# Side-chain changes in a minibinder for a DUF4411 protein

The target was a bacterial protein of the DUF4411 family, or possibly one domain of it. Its site combined hydrophobic side chains from helices and loops with a border of polar and charged residues.

Target sequence: MMLYIFDSGPLIDLFKHYKPEIFPTLWEKFDKLIEEDNLISVKEVYNEISNSTDALGDWSKNNKHLFFQPDIEEYNIILEIFQVKHFQHIIRKQEILEGKPVADPFVIAKAKYLNACVVTTEKYSENGAKVPNICEHFNVKCMNLTHFMKEEKWIF

Starting sequence of the 86-residue minibinder: MDEEYRQLMEEAFGLFEGVDADEDIARIAGFIVLFAASYKRALGDRPTAAERRRKLREAGAEIRRRVPERFKEAFDRLLERLAREQ

A model of the two together, with the target as the first chain:
């Protein structure tokens, strides 16, 4: 059974496009993956979504156990990401001073450490520094929400 | 984000000024990201100010081992400031 690490994008898209009151079976399958410890996320993703005043924000506060803090070994992986000069571009001083989260390195580091798959809505671009680009560099499995649904055989 | 956080992060970004070696830049970049995330994690659970400061000191101790040697004294002063805010 594959372990998935979700970034914010797939969570946002699920709540935007698949309202729980309309798609209860989808959410039953989602909840089962969480119960079986096959789907997790990280605290930095929680920091990105929990202050929303919508269903996603409420759900995240009721599901804090899904969002893990980094193990100490993951700090070393995060430092390795930043040793690649091109990836240092994800640090934006003004955004950090404003308190905006920088979740991508934590998602990728958790997945690398646990030999898990990142699920993201970000797209690979040549010479880019997006989640798929960093995952490719560090040999971390990475897929989008549609591929995740196919992999888990979500047919509705 | 509060003024304490902004002041601490401005001081942390000050560590980049005068840094020429790519290895040191990478370590300082990692420090900034790890410290900022630890601060935001402390805020996300709505703790008391004292509990928030304790969480930040714990995170800072874990990160200190990765701060370049020539910047450890400055980093320790940042940590001491957090410890003395009562």
């Amino acid at each position: 059974m594959m372990l998935y690490i979700f970034d914010s994008g797939p969570l946002i898209d699920l709540f935007k496009h698949y309202k729980p009151e309309i798609f209860p079976t989808l959410w039953e399958k989602f909840d089962k993956l969480i119960e079986e410890d096959n789907l997790i996320s990280v605290k930095e993703v929680y920091n990105e979504i929990s202050n929303s005043t919508d269903a996603l924000g409420d759900w995240s506060k009721n599901n804090k156990h899904l969002f893990f803090q980094p193990d100490i070994e993951e700090y070393n992986i995060i430092l390795e990401i930043f040793q690649v000069k091109h990836f240092q571009h994800i640090i934006r001083k003004q955004e950090i001073l404003e308190g905006k989260p920088v979740a991508d390195p934590f998602v990728i580091a958790k997945a690398k450490y646990l030999n898990a798959c990142v699920v993201t809505t970000e797209k690979y671009s040549e010479n880019g520094a997006k989640v798929p680009n960093i995952c490719e560099h560090f040999n971390v499995k990475c897929m989008n929400l549609t591929h995740f649904m196919k992999e888990e055989k979500w047919i509705f | 984000m509060d003024e304490e956080y902004r002041q601490l992060m401005e001081e942390a970004f000050g560590l980049f000024e005068g840094v020429d070696a790519d290895e040191d830049i990478a370590r300082i970049a990692g420090f900034i990201v790890l410290f900022a995330a630890s601060y935001k994690r402390a805020l996300g659970d709505r703790p008391t100010a004292a509990e928030r400061r304790r969480k930040l000191r714990e995170a800072g101790a874990e990160i200190r081992r990765r701060v370049p040697e020539r910047f450890k004294e400055a980093f320790d002063r940042l940590l001491e400031r957090l410890a003395r805010e009562q």

All structures and binding outcomes described here were computational estimates, and none was measured.

In the starting design, binder helix 1 lay against target Ile96 and Leu97, helix 2 crossed target Phe82 and Phe106, and helix 3 met target Ile72, Tyr75 and Leu79. Each variant carried two changes to the binder and was compared with its parent, the best design up to that point.

## Around the rim of the site

With phenylalanine in place of Met1 and glutamate in place of Arg66, predicted association with the target deteriorated. Met1 had touched target Gly99, while Arg66 had hydrogen-bonded to target Asn76 and the backbone of Ile72. Glutamate is shorter and cannot donate such bonds, a possible cause, although the variant could not be placed reliably on the target.

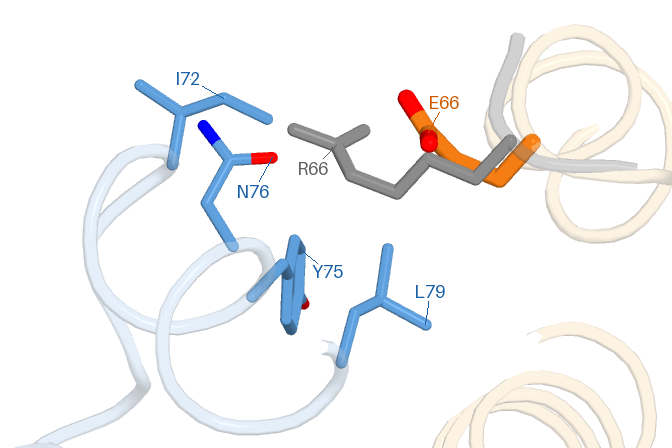
Glutamate (orange) in place of binder Arg66 (gray), with target Ile72, Tyr75, Asn76 and Leu79 in blue. Dashes in these pictures mark polar contacts in a single prediction; the discussion ignores those that don't recur across predictions.

Lysine in place of Arg41 and glutamine in place of Glu62 gave a predicted regression from the parent. The original residues had rested against target Gln69 and Ile72, respectively. Both changes were conservative and no dependable complex emerged, so the contacts did not explain the loss.

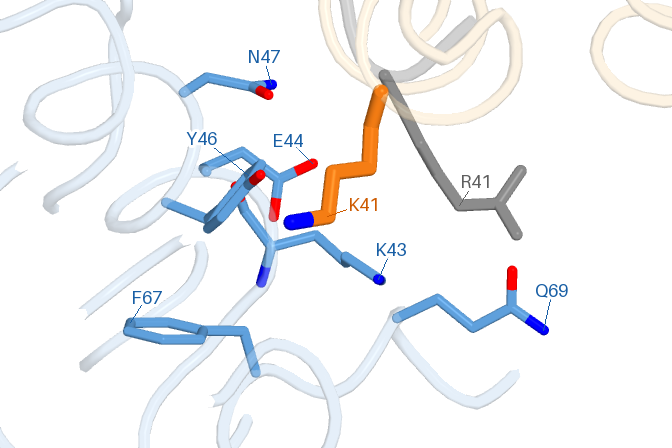
Lysine in place of binder Arg41, overlaid on the parent's pose near target Lys43, Glu44 and Gln69.

Phenylalanine in place of Met9 and histidine in place of Ala37 were estimated to diminish binding. Met9 had contacted target Ile96, and Ala37 had fitted against target Glu44 and Phe106. Rigid rings may have been hard to accommodate there, but their positions remained uncertain.

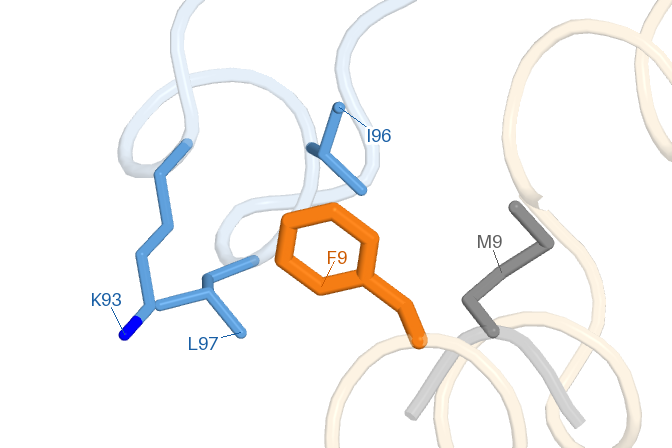
Phenylalanine in place of binder Met9, with target Lys93, Ile96 and Leu97.

Glutamate in place of Ala36 and histidine in place of Asp45 left the design a weaker binder in the prediction. Ala36 had only grazed target Ile96, and Asp45, in a loop, had grazed target Lys64. No clear binding arrangement was found. Adding a charge beside isoleucine or removing an acid near lysine could each have been costly.

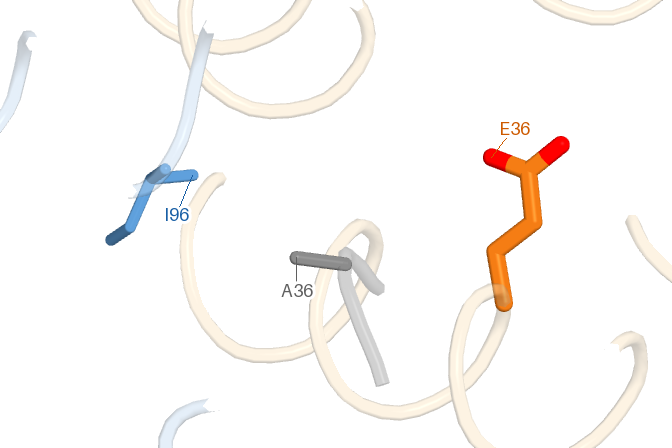
Glutamate in place of binder Ala36, overlaid on the parent's pose beside target Ile96.

The variant with isoleucine in place of Glu10 and tryptophan in place of Asp45 was classed as reducing predicted affinity. Glu10 had lain against target Leu97, and the acid near target Lys64 was again removed. Without a trustworthy structure, the two effects could not be separated. The starting design remained the parent.

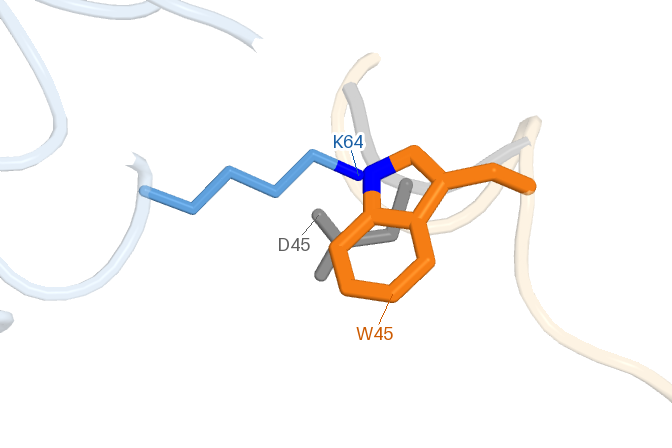
Tryptophan in place of binder Asp45, overlaid on the parent's pose beside target Lys64.

## The hydrophobic faces of the helices

With leucine in place of Val33 and phenylalanine in place of Arg66, modelled association improved. Leu33, on helix 2, kept valine's contacts with target Phe82, Ile91 and Phe106 and also reached Val102 and Pro105, suggesting that the longer side chain filled this pocket more completely. On helix 3, Phe66 gave up arginine's hydrogen bonds and lay against target Ile72, Tyr75 and Leu79, a largely nonpolar surface suited to an aromatic ring. Binder Arg65 also gained contact with target Ile72. Neither change could be credited alone, and both were carried forward in the new parent.

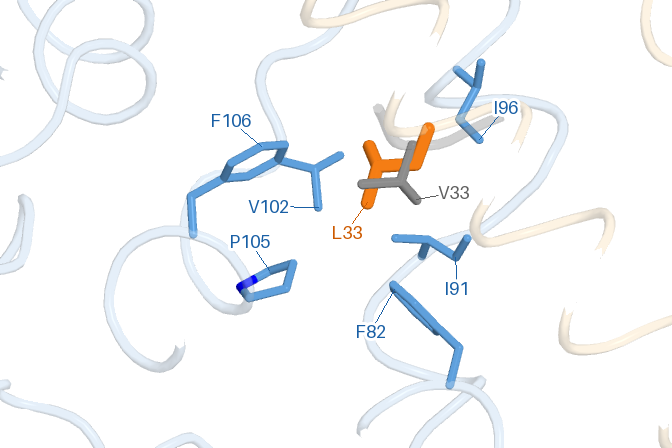
Leucine in place of binder Val33, among target Phe82, Ile91, Val102, Pro105 and Phe106.

Alanine in place of Phe13 and isoleucine in place of Leu34 produced a large predicted regression from this parent. Phe13 had covered target Lys93, Ile96 and Leu97, while Leu34 had nestled among target Tyr75, Ile78, Leu79 and Phe106. The variant had no well-defined placement. Loss of the ring, branching closer to the backbone, or both may have spoiled the fit.

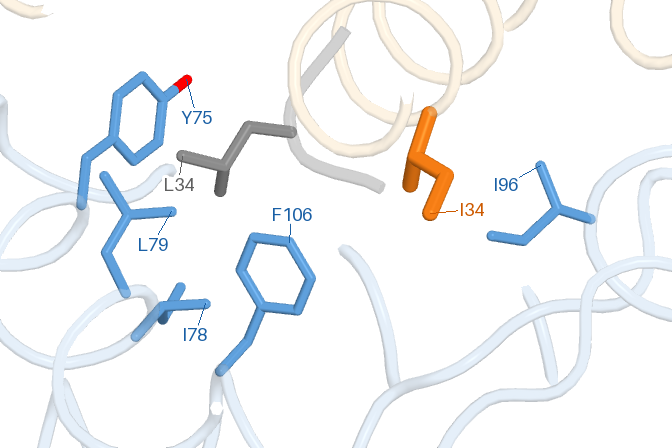
Isoleucine in place of binder Leu34, overlaid on the parent's pose near target Tyr75, Ile78, Leu79 and Phe106.

Alanine in place of Phe13, now with leucine in place of Ile32, was estimated to diminish binding sharply. Both original residues had contacted target Ile96, and again no reliable complex resulted. The repeated loss pointed toward the Phe13 ring, whose surface a methyl group cannot replace, although that change was never tested alone.

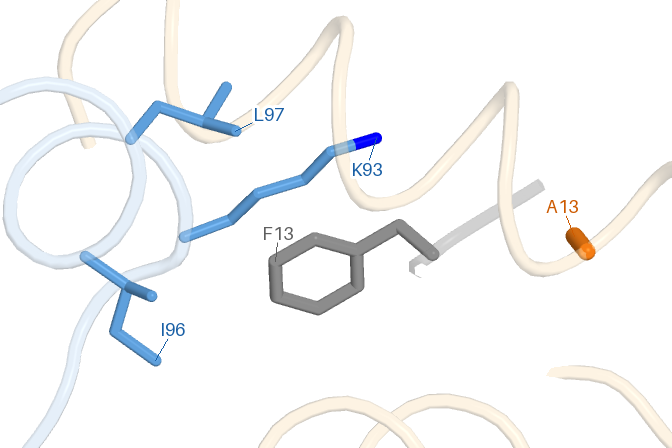
Alanine in place of binder Phe13, overlaid on the parent's pose near target Lys93, Ile96 and Leu97.

Tyrosine in place of Ser38 and phenylalanine in place of Glu62 left a much weaker predicted binder. In the parent, Ser38 had just brushed target Tyr75, and Glu62 had hydrogen-bonded to it. The new geometry was uncertain, but phenylalanine could not supply that bond, and the added rings may have crowded the target tyrosine.

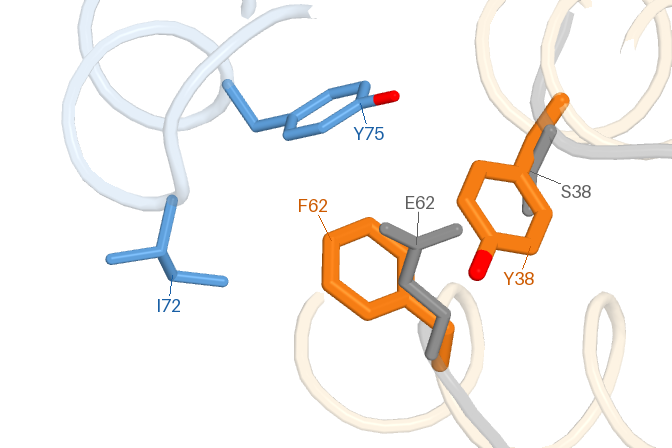
Phenylalanine in place of binder Glu62 and tyrosine in place of Ser38, with target Ile72 and Tyr75.

Leucine in place of Tyr5 with serine in place of Leu34 was classed as greatly reducing computed affinity. Tyr5 had hydrogen-bonded to the backbone of target Ile96, which a leucine side chain cannot do. Small, polar serine probably also left the hydrophobic patch around target Phe106 poorly covered, though no convincing structure was available to show this.

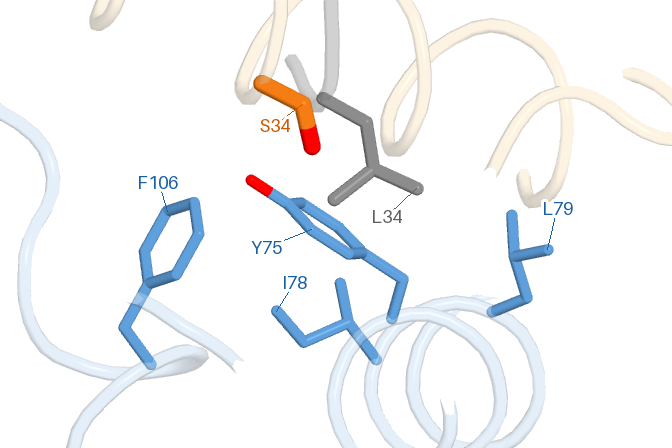
Serine in place of binder Leu34, with target Tyr75, Ile78, Leu79 and Phe106.

With histidine in place of Arg6 and glutamate in place of Phe13, predicted association deteriorated severely. Both helix 1 residues had leaned on target Leu97, and the variant could not be positioned with confidence. Despite the nearby target Lys93, a carboxylate was probably a poor substitute for a ring against Ile96 and Leu97.

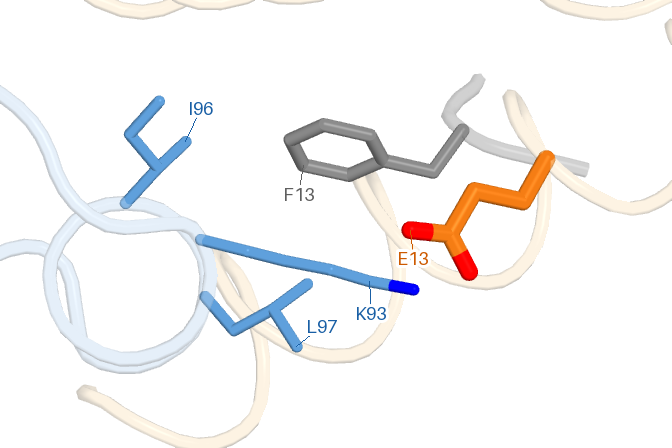
Glutamate in place of binder Phe13, overlaid on the parent's pose near target Lys93, Ile96 and Leu97.

Aspartate in place of both Glu10 and Phe66 marked a steep predicted decline from the parent. The first change shortened a side chain that had reached target Leu97. The second put a charge where a ring had covered target Ile72, Tyr75 and Leu79. The bound arrangement was unresolved, but the result echoed the earlier glutamate at position 66, suggesting that acids suited this surface poorly.

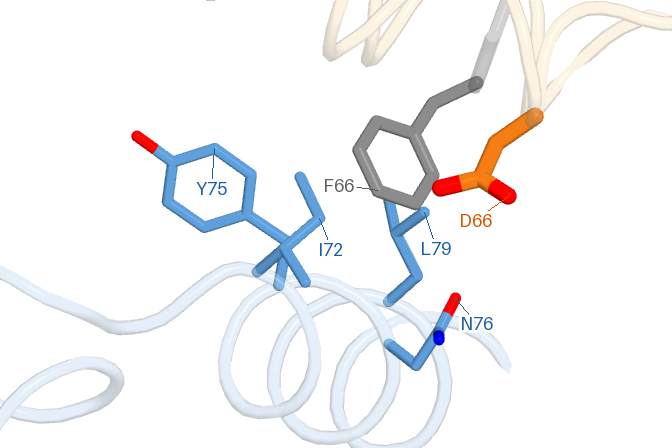
Aspartate in place of binder Phe66, overlaid on the parent's pose near target Ile72, Tyr75, Asn76 and Leu79.

## Along helix 2, from charged edge to central pocket

Arginine in place of Lys40 and glutamate in place of Arg41 were estimated to boost binding greatly. In the parent, Lys40 had hydrogen-bonded to the backbone of target Gly99, while Arg41 had formed a salt bridge with target Glu44 and a hydrogen bond to Tyr75. Arg40 kept the backbone bond, took over the bridge to Glu44 and lay against target Asn47 and Pro101. Glu41 paired with target Lys43 and hydrogen-bonded to Gln69.

Elsewhere, binder Asp45 gained a salt bridge with target Lys64, and binder Ala37 regained contact with target Glu44. Packing was lost between binder Leu34 and target Ile78, and between binder Glu62 and target Tyr75. Better matching of charges along this edge plausibly outweighed those losses. Both changes passed into the new parent.

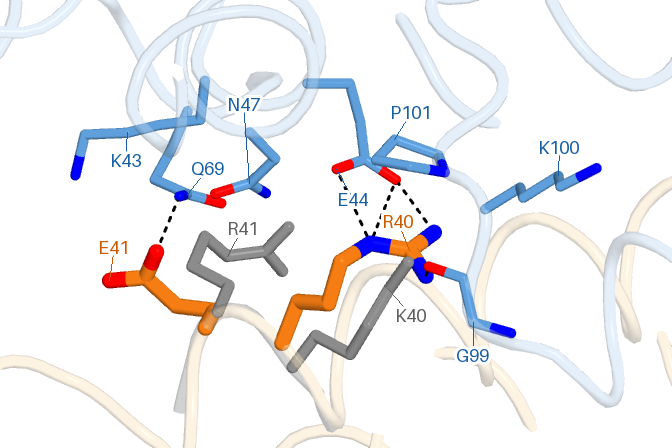
Arginine in place of binder Lys40 and glutamate in place of Arg41, with target Lys43, Glu44, Asn47, Gln69, Gly99 and Pro101.

Tryptophan in place of Phe13 and alanine in place of Leu33 left the design a far weaker binder in the model. Trp13 retained target Lys93 but lost Ile96 and Leu97, so a larger ring did not mean broader contact. Ala33 reached only Ile91 in the target pocket. New contacts, including a bond from binder Arg40 to the backbone of target Lys100, apparently could not offset the lost hydrophobic packing.

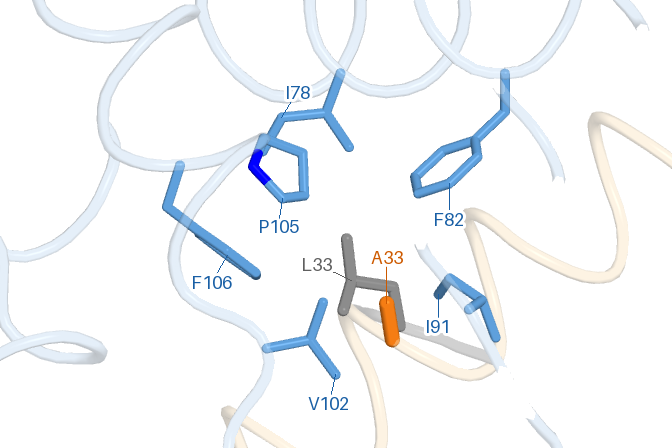
Alanine in place of binder Leu33, with target Phe82, Ile91, Val102, Pro105 and Phe106.

The variant with alanine in place of both Ile25 and Gly30 was classed as enhancing predicted affinity. Position 25 only skimmed target Gln88 before and after. Gly30 had scarcely reached target Leu79 and Phe82, whereas Ala30 settled against Leu79. This contact and alanine's greater helix propensity may have helped, although the changes were not separated and binder Glu62 lost contact with target Ile72. This variant became the parent.

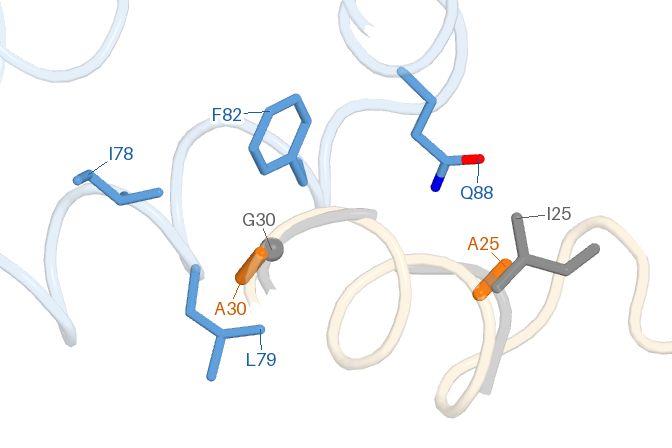
Alanine in place of binder Gly30 and Ile25, with target Ile78, Leu79, Phe82 and Gln88.

With valine in place of Arg6 and histidine in place of Leu33, computed association deteriorated greatly. Position 6 made only glancing contact with either side chain. His33 touched the same target residues as leucine, so the likelier cost was burying polar ring nitrogens in a nonpolar pocket. Binder Arg40 also lost its bond to the backbone of target Gly99.

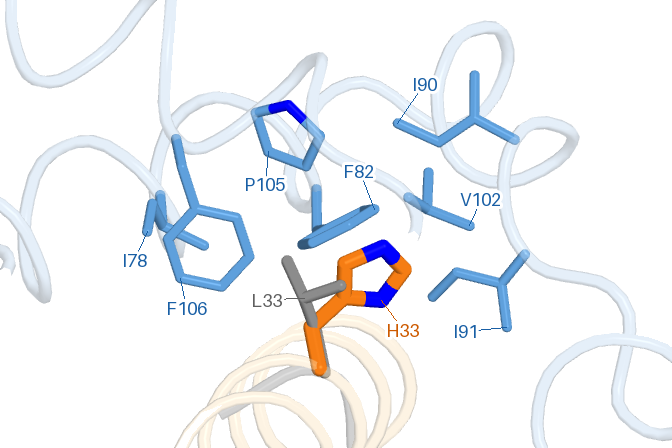
Histidine in place of binder Leu33, with target Phe82, Ile91, Val102, Pro105 and Phe106.

## The pocket and its flanking surfaces

Alanine in place of Met1 and phenylalanine in place of Leu33 gave a predicted step back from the parent. Ala1 lost the contact with target Gly99. Phe33 stayed in the pocket but exchanged target Ile91 for Ile78. On helix 1, binder Glu10 gained a salt bridge with target Lys93, but binder Tyr5 lost packing against target Ile96 and Gly99, and binder Phe13 traded target Leu97 for Ile91. The bulkier ring may have altered how the binder sat.

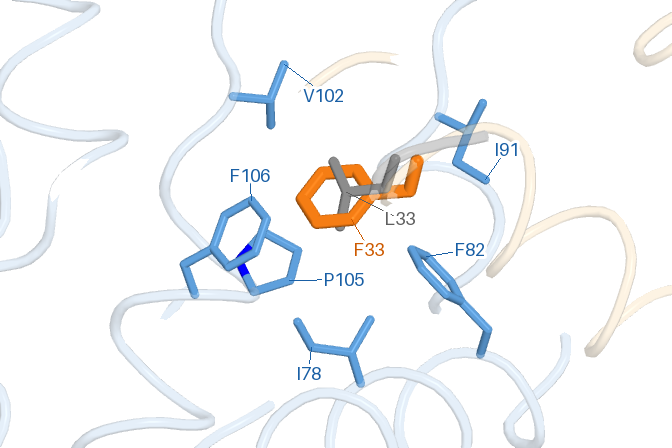
Phenylalanine in place of binder Leu33, with target Ile78, Phe82, Ile91 and Phe106.

Proline in place of Arg27 and tyrosine in place of Phe66 were estimated to diminish binding. Pro27 preserved contact with target Leu79, while Tyr66 kept target Tyr75 but exchanged Leu79 for the polar Asn76. Other contacts shifted too, with binder Ile63 leaving target Tyr75. Proline may have strained helix 2, or the added hydroxyl may have drawn the ring off its nonpolar seat.

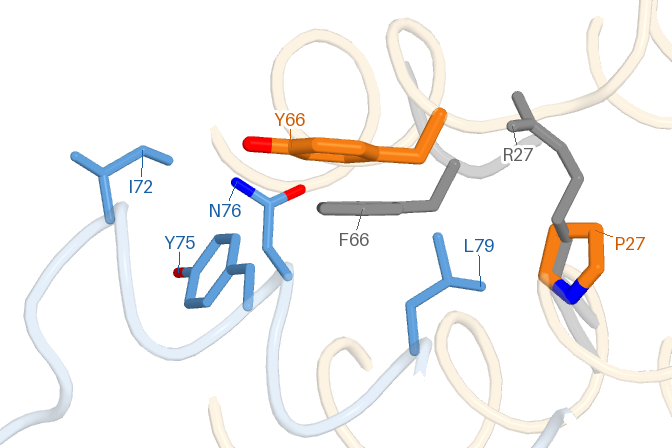
Tyrosine in place of binder Phe66 and proline in place of Arg27, with target Ile72, Tyr75, Asn76 and Leu79.

## The interface as a whole

The best design carried Ala25, Ala30, Leu33, Arg40, Glu41 and Phe66. It was predicted to bind far better than the starting design, and its interface was modelled with confidence.

Final sequence: MDEEYRQLMEEAFGLFEGVDADEDAARIAAFILLFAASYREALGDRPTAAERRRKLREAGAEIRRFVPERFKEAFDRLLERLAREQ

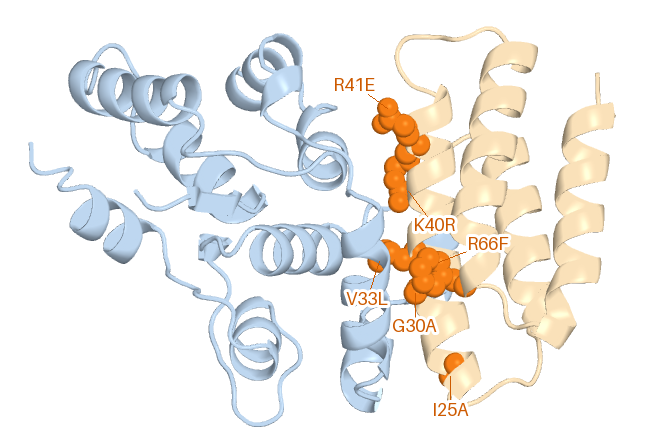
The final complex, with the target in pale blue, the binder in pale orange and side chains that differ from the start as orange spheres.

The predictions favored a closely fitted hydrophobic center. Leucine at binder position 33 spanned the target pocket of Phe82, Ile91, Val102, Pro105 and Phe106, supported by binder Leu34 and small alanines at 30 and 37. On the flanks, they favored phenylalanine at 13 and tyrosine at 5 against target Ile96 and Leu97, and phenylalanine at 66 against target Tyr75 and Leu79.

At the polar edge, they favored arginine at 40 for target Glu44 and the Gly99 backbone, glutamate at 41 for target Gln69, and aspartate at 45 for target Lys64. The bridge from Glu41 to target Lys43 did not persist in the final model.

Because changes came in pairs, each preference remained an inference. On that footing, the predictions argued against smaller, polar or aromatic replacements for binder Leu33, replacing Phe13 or Leu34, acids at 66, bulky rings at 37, 38 or 62, and proline within helix 2.